Designing a minibinder against a putative pre-16S rRNA nuclease

The target is a putative pre-16S rRNA nuclease from Betaproteobacteria, and the sequence used may be one domain of it. The site spans exposed strands, neighboring helices and a loop, mixing hydrophobic and charged side chains. All structures and outcomes here are predicted by a model, and none has been checked by experiment.

Target sequence: MTQFNTYDLKEIIEKKGSVLAFDLGIKKIGVAVGNNVLKTSRNLITFYSKNKNQRIEKIKQLVNEWQPVYLVLGLPLNQDLSANDTTKFCINTAKDIEKNINLPIFFVNENYSSTSAEEFIKDLGNKKQKNNNALVDQVAANIILQSHFNEVEKQMRSLDA

The starting binder is a helical protein of 87 residues: MSEDEQIEKMLKRLKKIKEKQEYRAKKNGQDDSGLIDIIILAALPVLIRMIDEDEMDEFLDELYNAESPEEMIKIIKEFKEKIKKNQ

Structure prediction before any mutation:
Amino acid sequence: MTQFNTYDLKEIIEKKGSVLAFDLGIKKIGVAVGNNVLKTSRNLITFYSKNKNQRIEKIKQLVNEWQPVYLVLGLPLNQDLSANDTTKFCINTAKDIEKNINLPIFFVNENYSSTSAEEFIKDLGNKKQKNNNALVDQVAANIILQSHFNEVEKQMRSLDA
Amino acid sequence: MSEDEQIEKMLKRLKKIKEKQEYRAKKNGQDDSGLIDIIILAALPVLIRMIDEDEMDEFLDELYNAESPEEMIKIIKEFKEKIKKNQ
């Protein structure tokens, strides 16, 4: 088997433009923005929310500002699929986004990409020593978005083979 | 049933699907564990849009009974299209 297509590549290929990625935490959310044509991404912001309504309103503001063609969400899913508070929060937040924002949503499993995130964060932290937590969350969101672009590229290569 | 309980039920069903599909691949001499994890992740956008418990059960049953990763992907695409038409 040389091909595997877990993403709807039709949706991704047809939707060229900006993409927002989110590292969802219960208290704070890191955000990155990227361009899915250039496969570039950068840190954007971290925001705090007291409740569901504030969280969704902030995400709506970001969507209005950046006009993304789709969203990417990190999901900390254990290999045994056991539920924990963070996993349930991320899934519930994705459901809230789906109800309130008419954009495609794609997931990246943070547990597979968290080694890369830890390595990047470690390198940055060692040089700065006093990293603010907001920067760390934004870096994690950036890595989520890069993982998404890498996976799309792998699947497109498989289609060409 | 609470939102958390619905998610826990869904994840338990996905766990059974993962275990069966990994067992099938292993019996066939294939190392598909990474691929099956990606397919499970691809099913989540479909599941979070489903409000009908019978439709969710049908989708999960089809994934459970799938005989290959290609069939699982086909099932996900078919149900994704069903949900788009119901909106």
């Amino acid at each position: 088997m040389t091909q595997f297509n877990t993403y709807d590549l039709k949706e991704i290929i047809e939707k060229k433009g900006s993409v927002l990625a989110f590292d969802l935490g219960i208290k704070k959310i890191g955000v990155a923005v990227g361009n899915n044509v250039l496969k570039t991404s950068r840190n954007l912001i971290t925001f705090y929310s007291k409740n569901k309504n504030q969280r969704i309103e902030k995400i709506k503001q970001l969507v209005n500002e950046w006009q993304p063609v789709y969203l990417v969400l990190g999901l900390p899913l254990n290999q045994d699929l056991s539920a924990n508070d963070t996993t349930k929060f991320c899934i519930n937040t994705a459901k809230d986004i789906e109800k309130n924002i008419n954009l495609p949503i794609f997931f990246v499993n943070e547990n597979y990409s968290s080694t890369s995130a830890e390595e990047f964060i470690k390198d940055l932290g060692n040089k700065k020593q006093k990293n603010n937590n907001a920067l760390v969350d934004q870096v994690a969101a950036n890595i989520i978005l890069q993982s998404h672009f890498n996976e799309v590229e792998k699947q497109m290569r498989s289609l060409d083979a | 049933m609470s939102e958390d309980e619905q998610i826990e039920k869904m994840l338990k069903r996905l766990k059974k699907i993962k275990e069966k599909q990994e067992y099938r691949a292993k019996k066939n001499g294939q190392d598909d564990s990474g691929l099956i994890d990606i397919i499970i992740l691809a099913a989540l956008p479909v599941l979070i849009r489903m409000i009908d418990e019978d439709e969710m059960d049908e989708f999960l049953d089809e994934l459970y009974n799938a005989e290959s990763p290609e069939e699982m992907i086909k099932i996900i695409k078919e149900f994704k299209e069903k949900i788009k038409k119901n909106q």

The binder's first helix lies along the target's Leu81, Lys88 and Ile91, its second crosses Phe107 and reaches Glu98, and its fourth approaches the target's N-terminal helix. Each round alters the baseline, meaning the best design so far, and is judged against it. Changes always refer to binder residues.

Round 1 pairs D4L with K80N. The binder's Asp4 rests against the target's Lys88 and hydrogen-bonds to Asn92, while its Lys80 only grazes the target's Asp8 and Glu11. The variant is expected to be a weaker binder and is set aside. The model cannot place it with confidence, so its contacts are unknown. Leucine cannot supply aspartate's hydrogen bond, which may matter, but either change could be responsible.

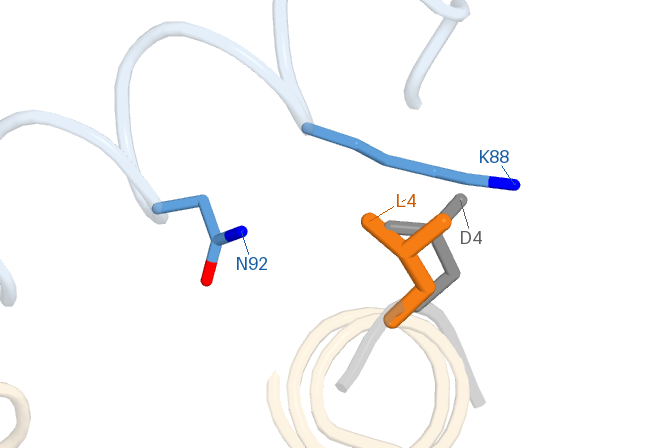
The D4L change near Lys88 and Asn92, with the old side chain in gray, the new one in orange and target residues in blue. Throughout, dashed lines are the polar contacts of just the one model drawn; the text counts only contacts that most of the models share.

Round 2 combines A42L and K84D. The binder's Ala42 touches the target's Thr6, and its Lys84 forms a salt bridge with the target's Glu11. Together the changes are computed to be favorable, and this becomes the baseline. Leu42 now meets the target's Leu9, while Asp84 has no lasting partner and the binder's Lys77 takes over the bridge to Glu11. The binder's Ile38 moves from Thr6 to Glu151, and its Leu41 leaves Phe107 and Val108. Added hydrophobic contact from the larger leucine is a plausible explanation, though neither change is tested alone.

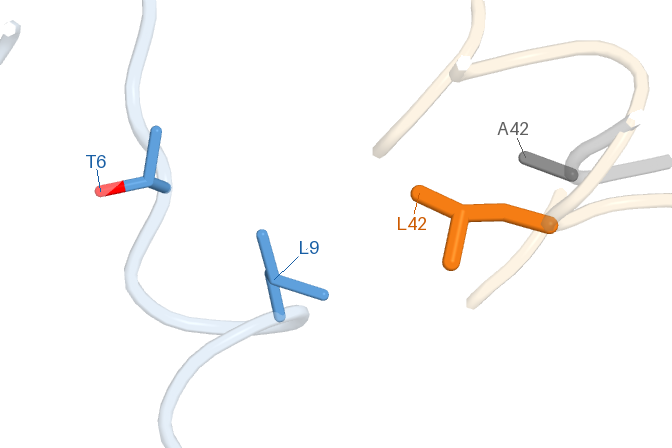
The A42L change, with the target's Thr6 and Leu9.

Round 3 tries D31N, in a binder loop where Asp31 has no steady contact with the target. Predicted binding is about the same, and the baseline stands. Asn31 finds no partner either, so removing this charge appears to matter little.

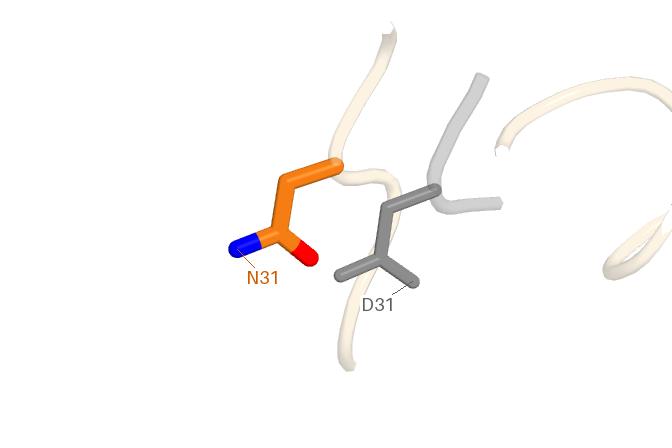
The D31N change, with no target residue near enough to draw.

Round 4 makes L44I in the second helix, where Leu44 lies against the target's Phe107. This design is more likely to bind, by the model, and is carried forward. Ile44 keeps the same partner, but elsewhere the binder's Leu11 gains the target's Leu77, Ile38 gains Gln155 and Ile48 gains Glu98. Isoleucine is as large as leucine but branches closer to the backbone, and that shape may let the surrounding surfaces settle together better.

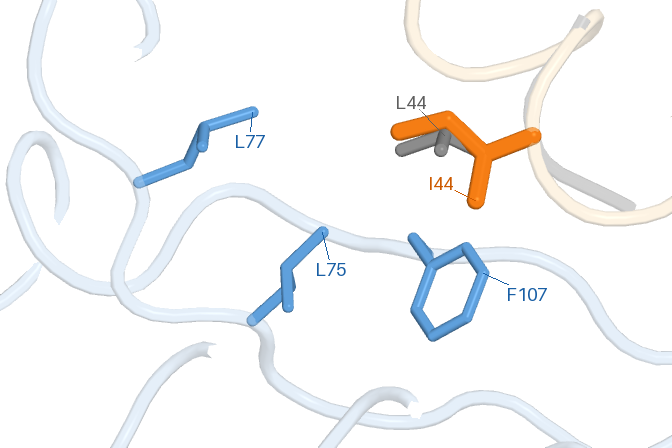
The L44I change, with the target's Leu75, Leu77 and Phe107.

Round 5 introduces I7D in the first helix, where Ile7 sits against the target's Lys88 and Ile91. The result is expected to be a much weaker binder, so Ile7 stays. Asp7 forms a salt bridge with the target's Lys95, but the binder shifts position. Its Asp4 loses Lys88 and Asn92 and its Leu11 loses Leu77, although Leu41 picks up the target's Leu75, Leu77 and Phe107. A new salt bridge apparently cannot make up for placing a charge where a nonpolar side chain fitted.

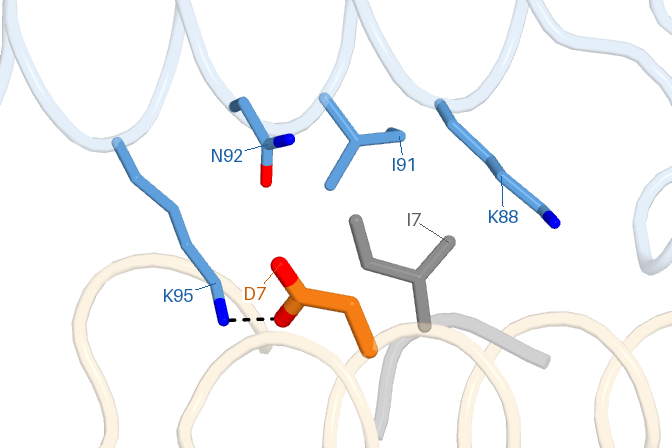
The I7D change, with the target's Lys88, Ile91, Asn92 and Lys95.

Round 6 tests I48V. The binder's Ile48 spans the target's Ala94, Lys95 and Glu98. This change is computed to be strongly unfavorable and is dropped. Val48 retains only Lys95, while the binder's Ile7 adds a contact with Asn92. Valine is just one carbon smaller, but that carbon probably provides the reach needed to cover this stretch of target helix.

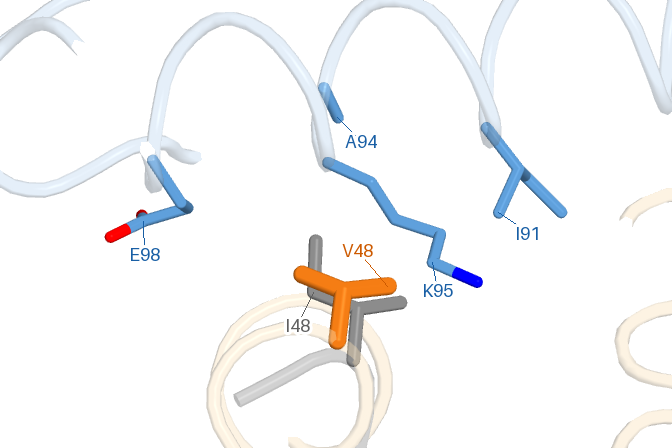
The I48V change, with the target's Ile91, Ala94, Lys95 and Glu98.

In round 7 the change is I38W, where the binder's Ile38 touches Glu151 and Gln155 on the target's C-terminal helix. The design is expected to be a much stronger binder and becomes the baseline. Trp38 keeps both partners and adds the target's Leu9, Ile13 and Val152. The binder's Leu35 also gains Gln155, Glu70 gains Leu159 and Lys74 gains Asp8. The broad indole ring likely fills hydrophobic space between the target's two terminal helices that isoleucine could not reach.

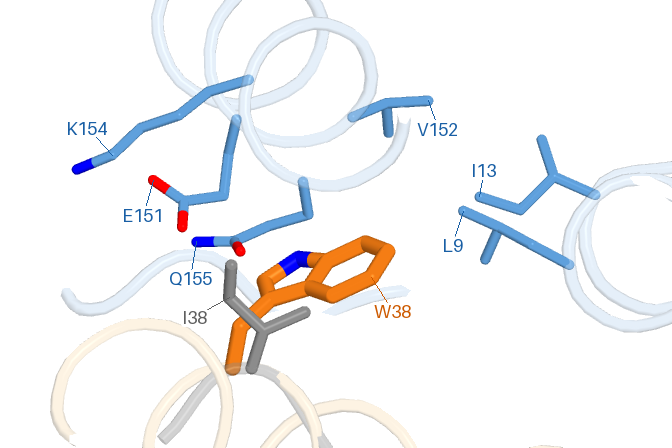
The I38W change, with the target's Leu9, Ile13, Glu151, Val152 and Gln155.

Round 8 reverses a charge with E70K. The binder's Glu70, in the fourth helix, contacts the target's Phe4, Asn5 and Leu159. By the model, the variant is about as likely to bind as the baseline, which is retained. Lys70 stays against Leu159 and hydrogen-bonds to its backbone but gives up the other partners, perhaps an even trade.

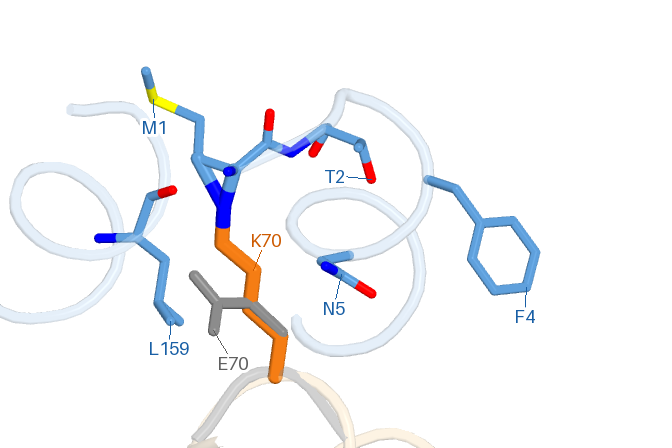
The E70K change, with the target's Phe4, Asn5 and Leu159.

Round 9 applies I7V to the binder isoleucine that rests on the target's Lys88 and Ile91. The change is computed to be neutral and is not adopted. Val7 holds both contacts, suggesting that a compact nonpolar side chain is enough here. The same trimming was costly at position 48, where it removed contacts.

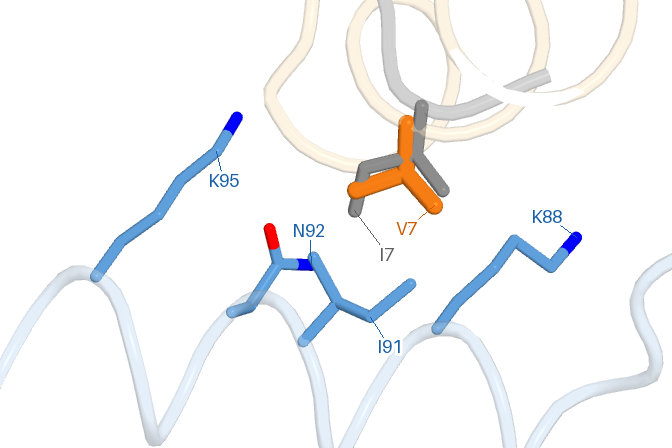
The I7V change, with the target's Lys88, Ile91, Asn92 and Lys95.

Round 10 makes N86Q near the binder's C-terminus, where Asn86 has no regular target partner. Expected binding hardly moves, and the baseline remains. Gln86 is equally unengaged, so a longer amide side chain seems to offer nothing here.

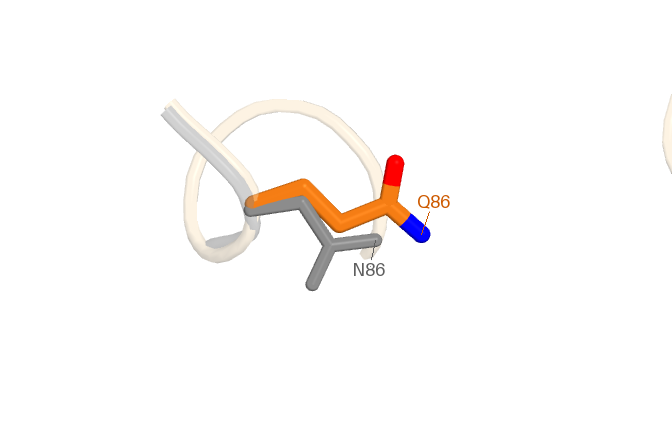
The N86Q change, with no target residue close enough to show.

Round 11 tries E8V. The binder's Glu8 lies against the target's Lys88 and forms a salt bridge with it. The variant is expected to bind about as well, and Glu8 is kept. Val8 only brushes Lys88, and the binder's Lys18 loses its contact with Leu81. The bridge therefore seems dispensable, possibly because water competes well for these charges.

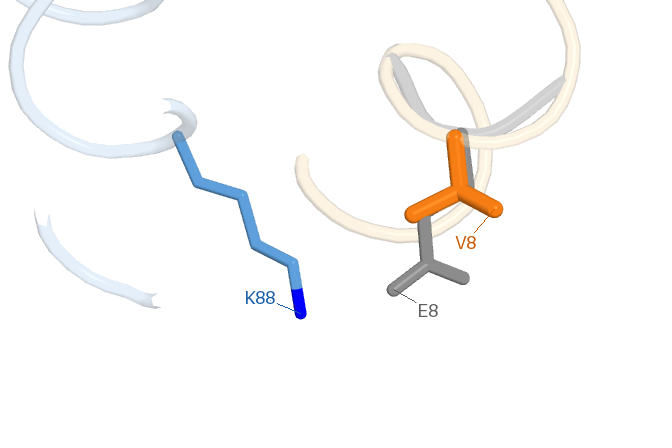
The E8V change, with the target's Lys88.

Round 12 substitutes I7Y, again replacing the binder side chain that meets the target's Lys88 and Ile91. The model makes this design far less likely to bind, and it is discarded. Tyr7 keeps both contacts and adds a hydrogen bond to the backbone of Lys88, but the binder's Asp4 loses its hydrogen bond to Asn92. The ring may be too bulky for the helix to seat properly. With the aspartate and valine results, this suggests that position 7 needs to be both compact and nonpolar.

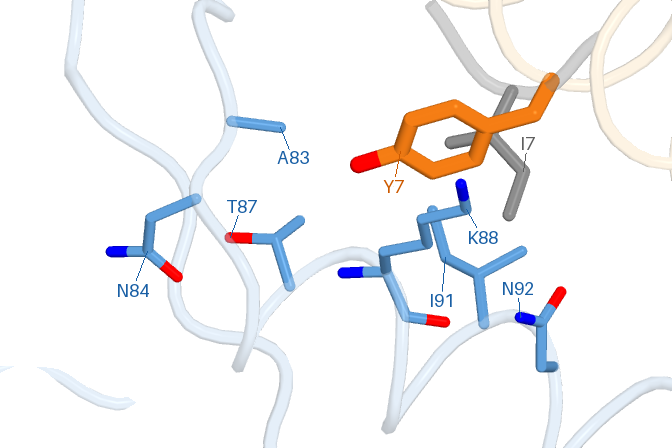
The I7Y change, with the target's Thr87, Lys88, Ile91 and Asn92.

Round 13 brings in K74T, where the binder's Lys74 touches the target's Phe4 and Asp8. The computed effect is negligible, leaving the baseline in place. Thr74 loses Phe4 but hydrogen-bonds to Asp8, and the binder's Leu41 gains Asn109. The lysine's length and charge appear unnecessary.

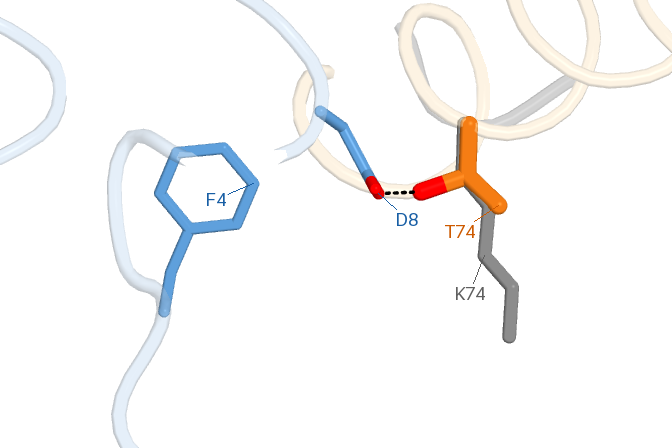
The K74T change, with the target's Phe4 and Asp8.

Round 14 joins D4E and R49D. The binder's Asp4 contacts the target's Lys88 and Asn92, and its Arg49 lies against the target's Glu98 in a salt bridge. A much weaker binder is expected, and neither change is kept. Glu4 still touches Lys88 but lacks the hydrogen bond to Asn92, while Asp49 puts a negative charge beside Glu98. Turning attraction into repulsion is a likely cost, but it cannot be separated from the lost hydrogen bond.

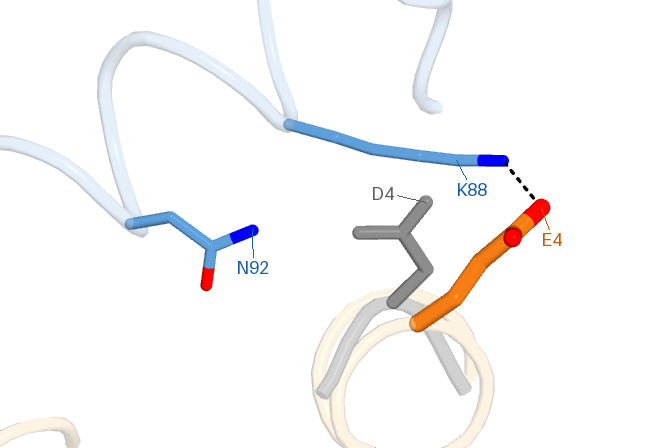
The D4E change, with the target's Lys88 and Asn92.

Round 15 tests K74P, at the binder lysine that contacts the target's Phe4 and Asp8. The modelled likelihood of binding is essentially unchanged, so Lys74 stays. Pro74 makes only slight contact with Asp8. As with threonine, this suggests the side chain contributes little, though the contacts do not explain why proline, which often disrupts helices, is tolerated.

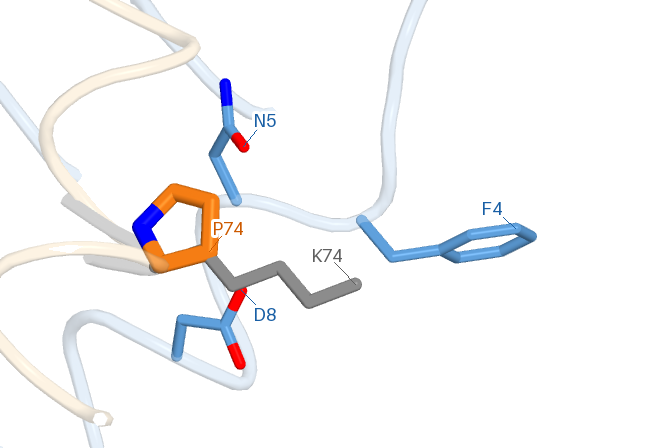
The K74P change, with the target's Phe4, Asn5 and Asp8.

Round 16 couples E8R with I40G. The binder's Glu8 bridges to the target's Lys88, and its Ile40 rests on the target's Leu81. The pair is computed to be unfavorable, and the baseline holds. Neither new residue keeps a steady target contact. Since valine was tolerated at position 8, losing the bridge is an unlikely explanation by itself. Glycine removes hydrophobic contact and may loosen the helix, while arginine could be repelled by Lys88, and either might account for the result.

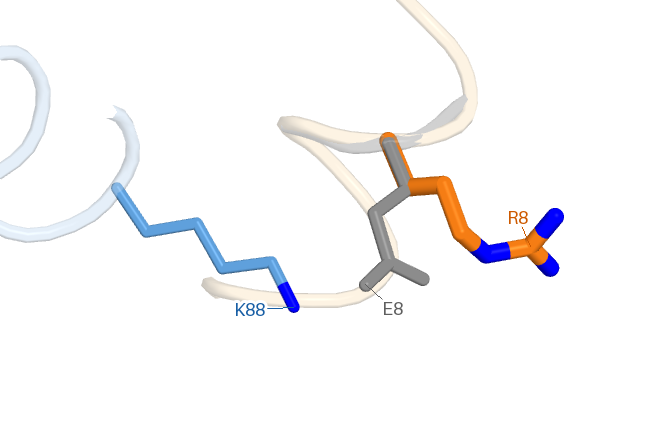
The E8R change, with the target's Lys88.

The best design overall is the one from round 7, carrying A42L, K84D, L44I and I38W. It is expected to be a much stronger binder than the starting design, and its interface is predicted with confidence.

Final sequence: MSEDEQIEKMLKRLKKIKEKQEYRAKKNGQDDSGLIDWIILLAIPVLIRMIDEDEMDEFLDELYNAESPEEMIKIIKEFKEKIDKNQ

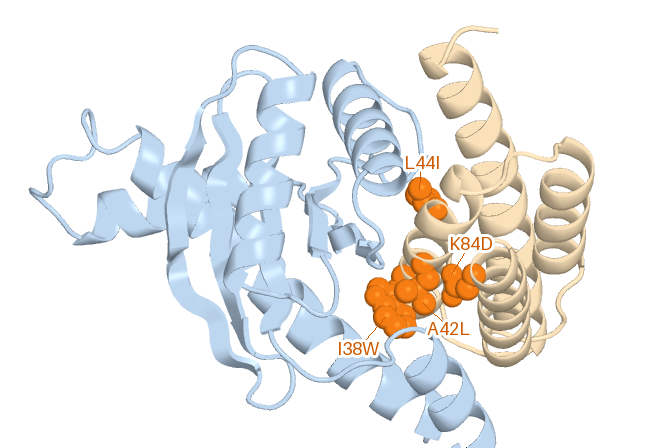
The final complex, with the target in pale blue, the binder in pale orange and the side chains that differ from the start as orange spheres.

For this target, the predictions favor an interface carried by well-fitted hydrophobic side chains, chiefly on the binder's second helix. They favor tryptophan at position 38 to reach the target's Leu9, Ile13 and Val152, isoleucine over leucine at 44 against Phe107, and isoleucine over valine at 48 across Ala94, Lys95 and Glu98. Position 7 suits isoleucine or valine beside the target's Ile91. The binder's Leu42, which ends up against the target's Phe106, has support only as part of a pair.

The binder's Asp4 near Asn92, Arg49 near Glu98 and Ile40 on Leu81 also look worth keeping, though each was changed only alongside another residue. Binder positions 8, 31, 70, 74 and 86 tolerate the single substitutions tried. The predictions argue against aspartate or a bulky ring at 7, a shorter side chain at 48 and, more tentatively, a negative charge facing the target's Glu98.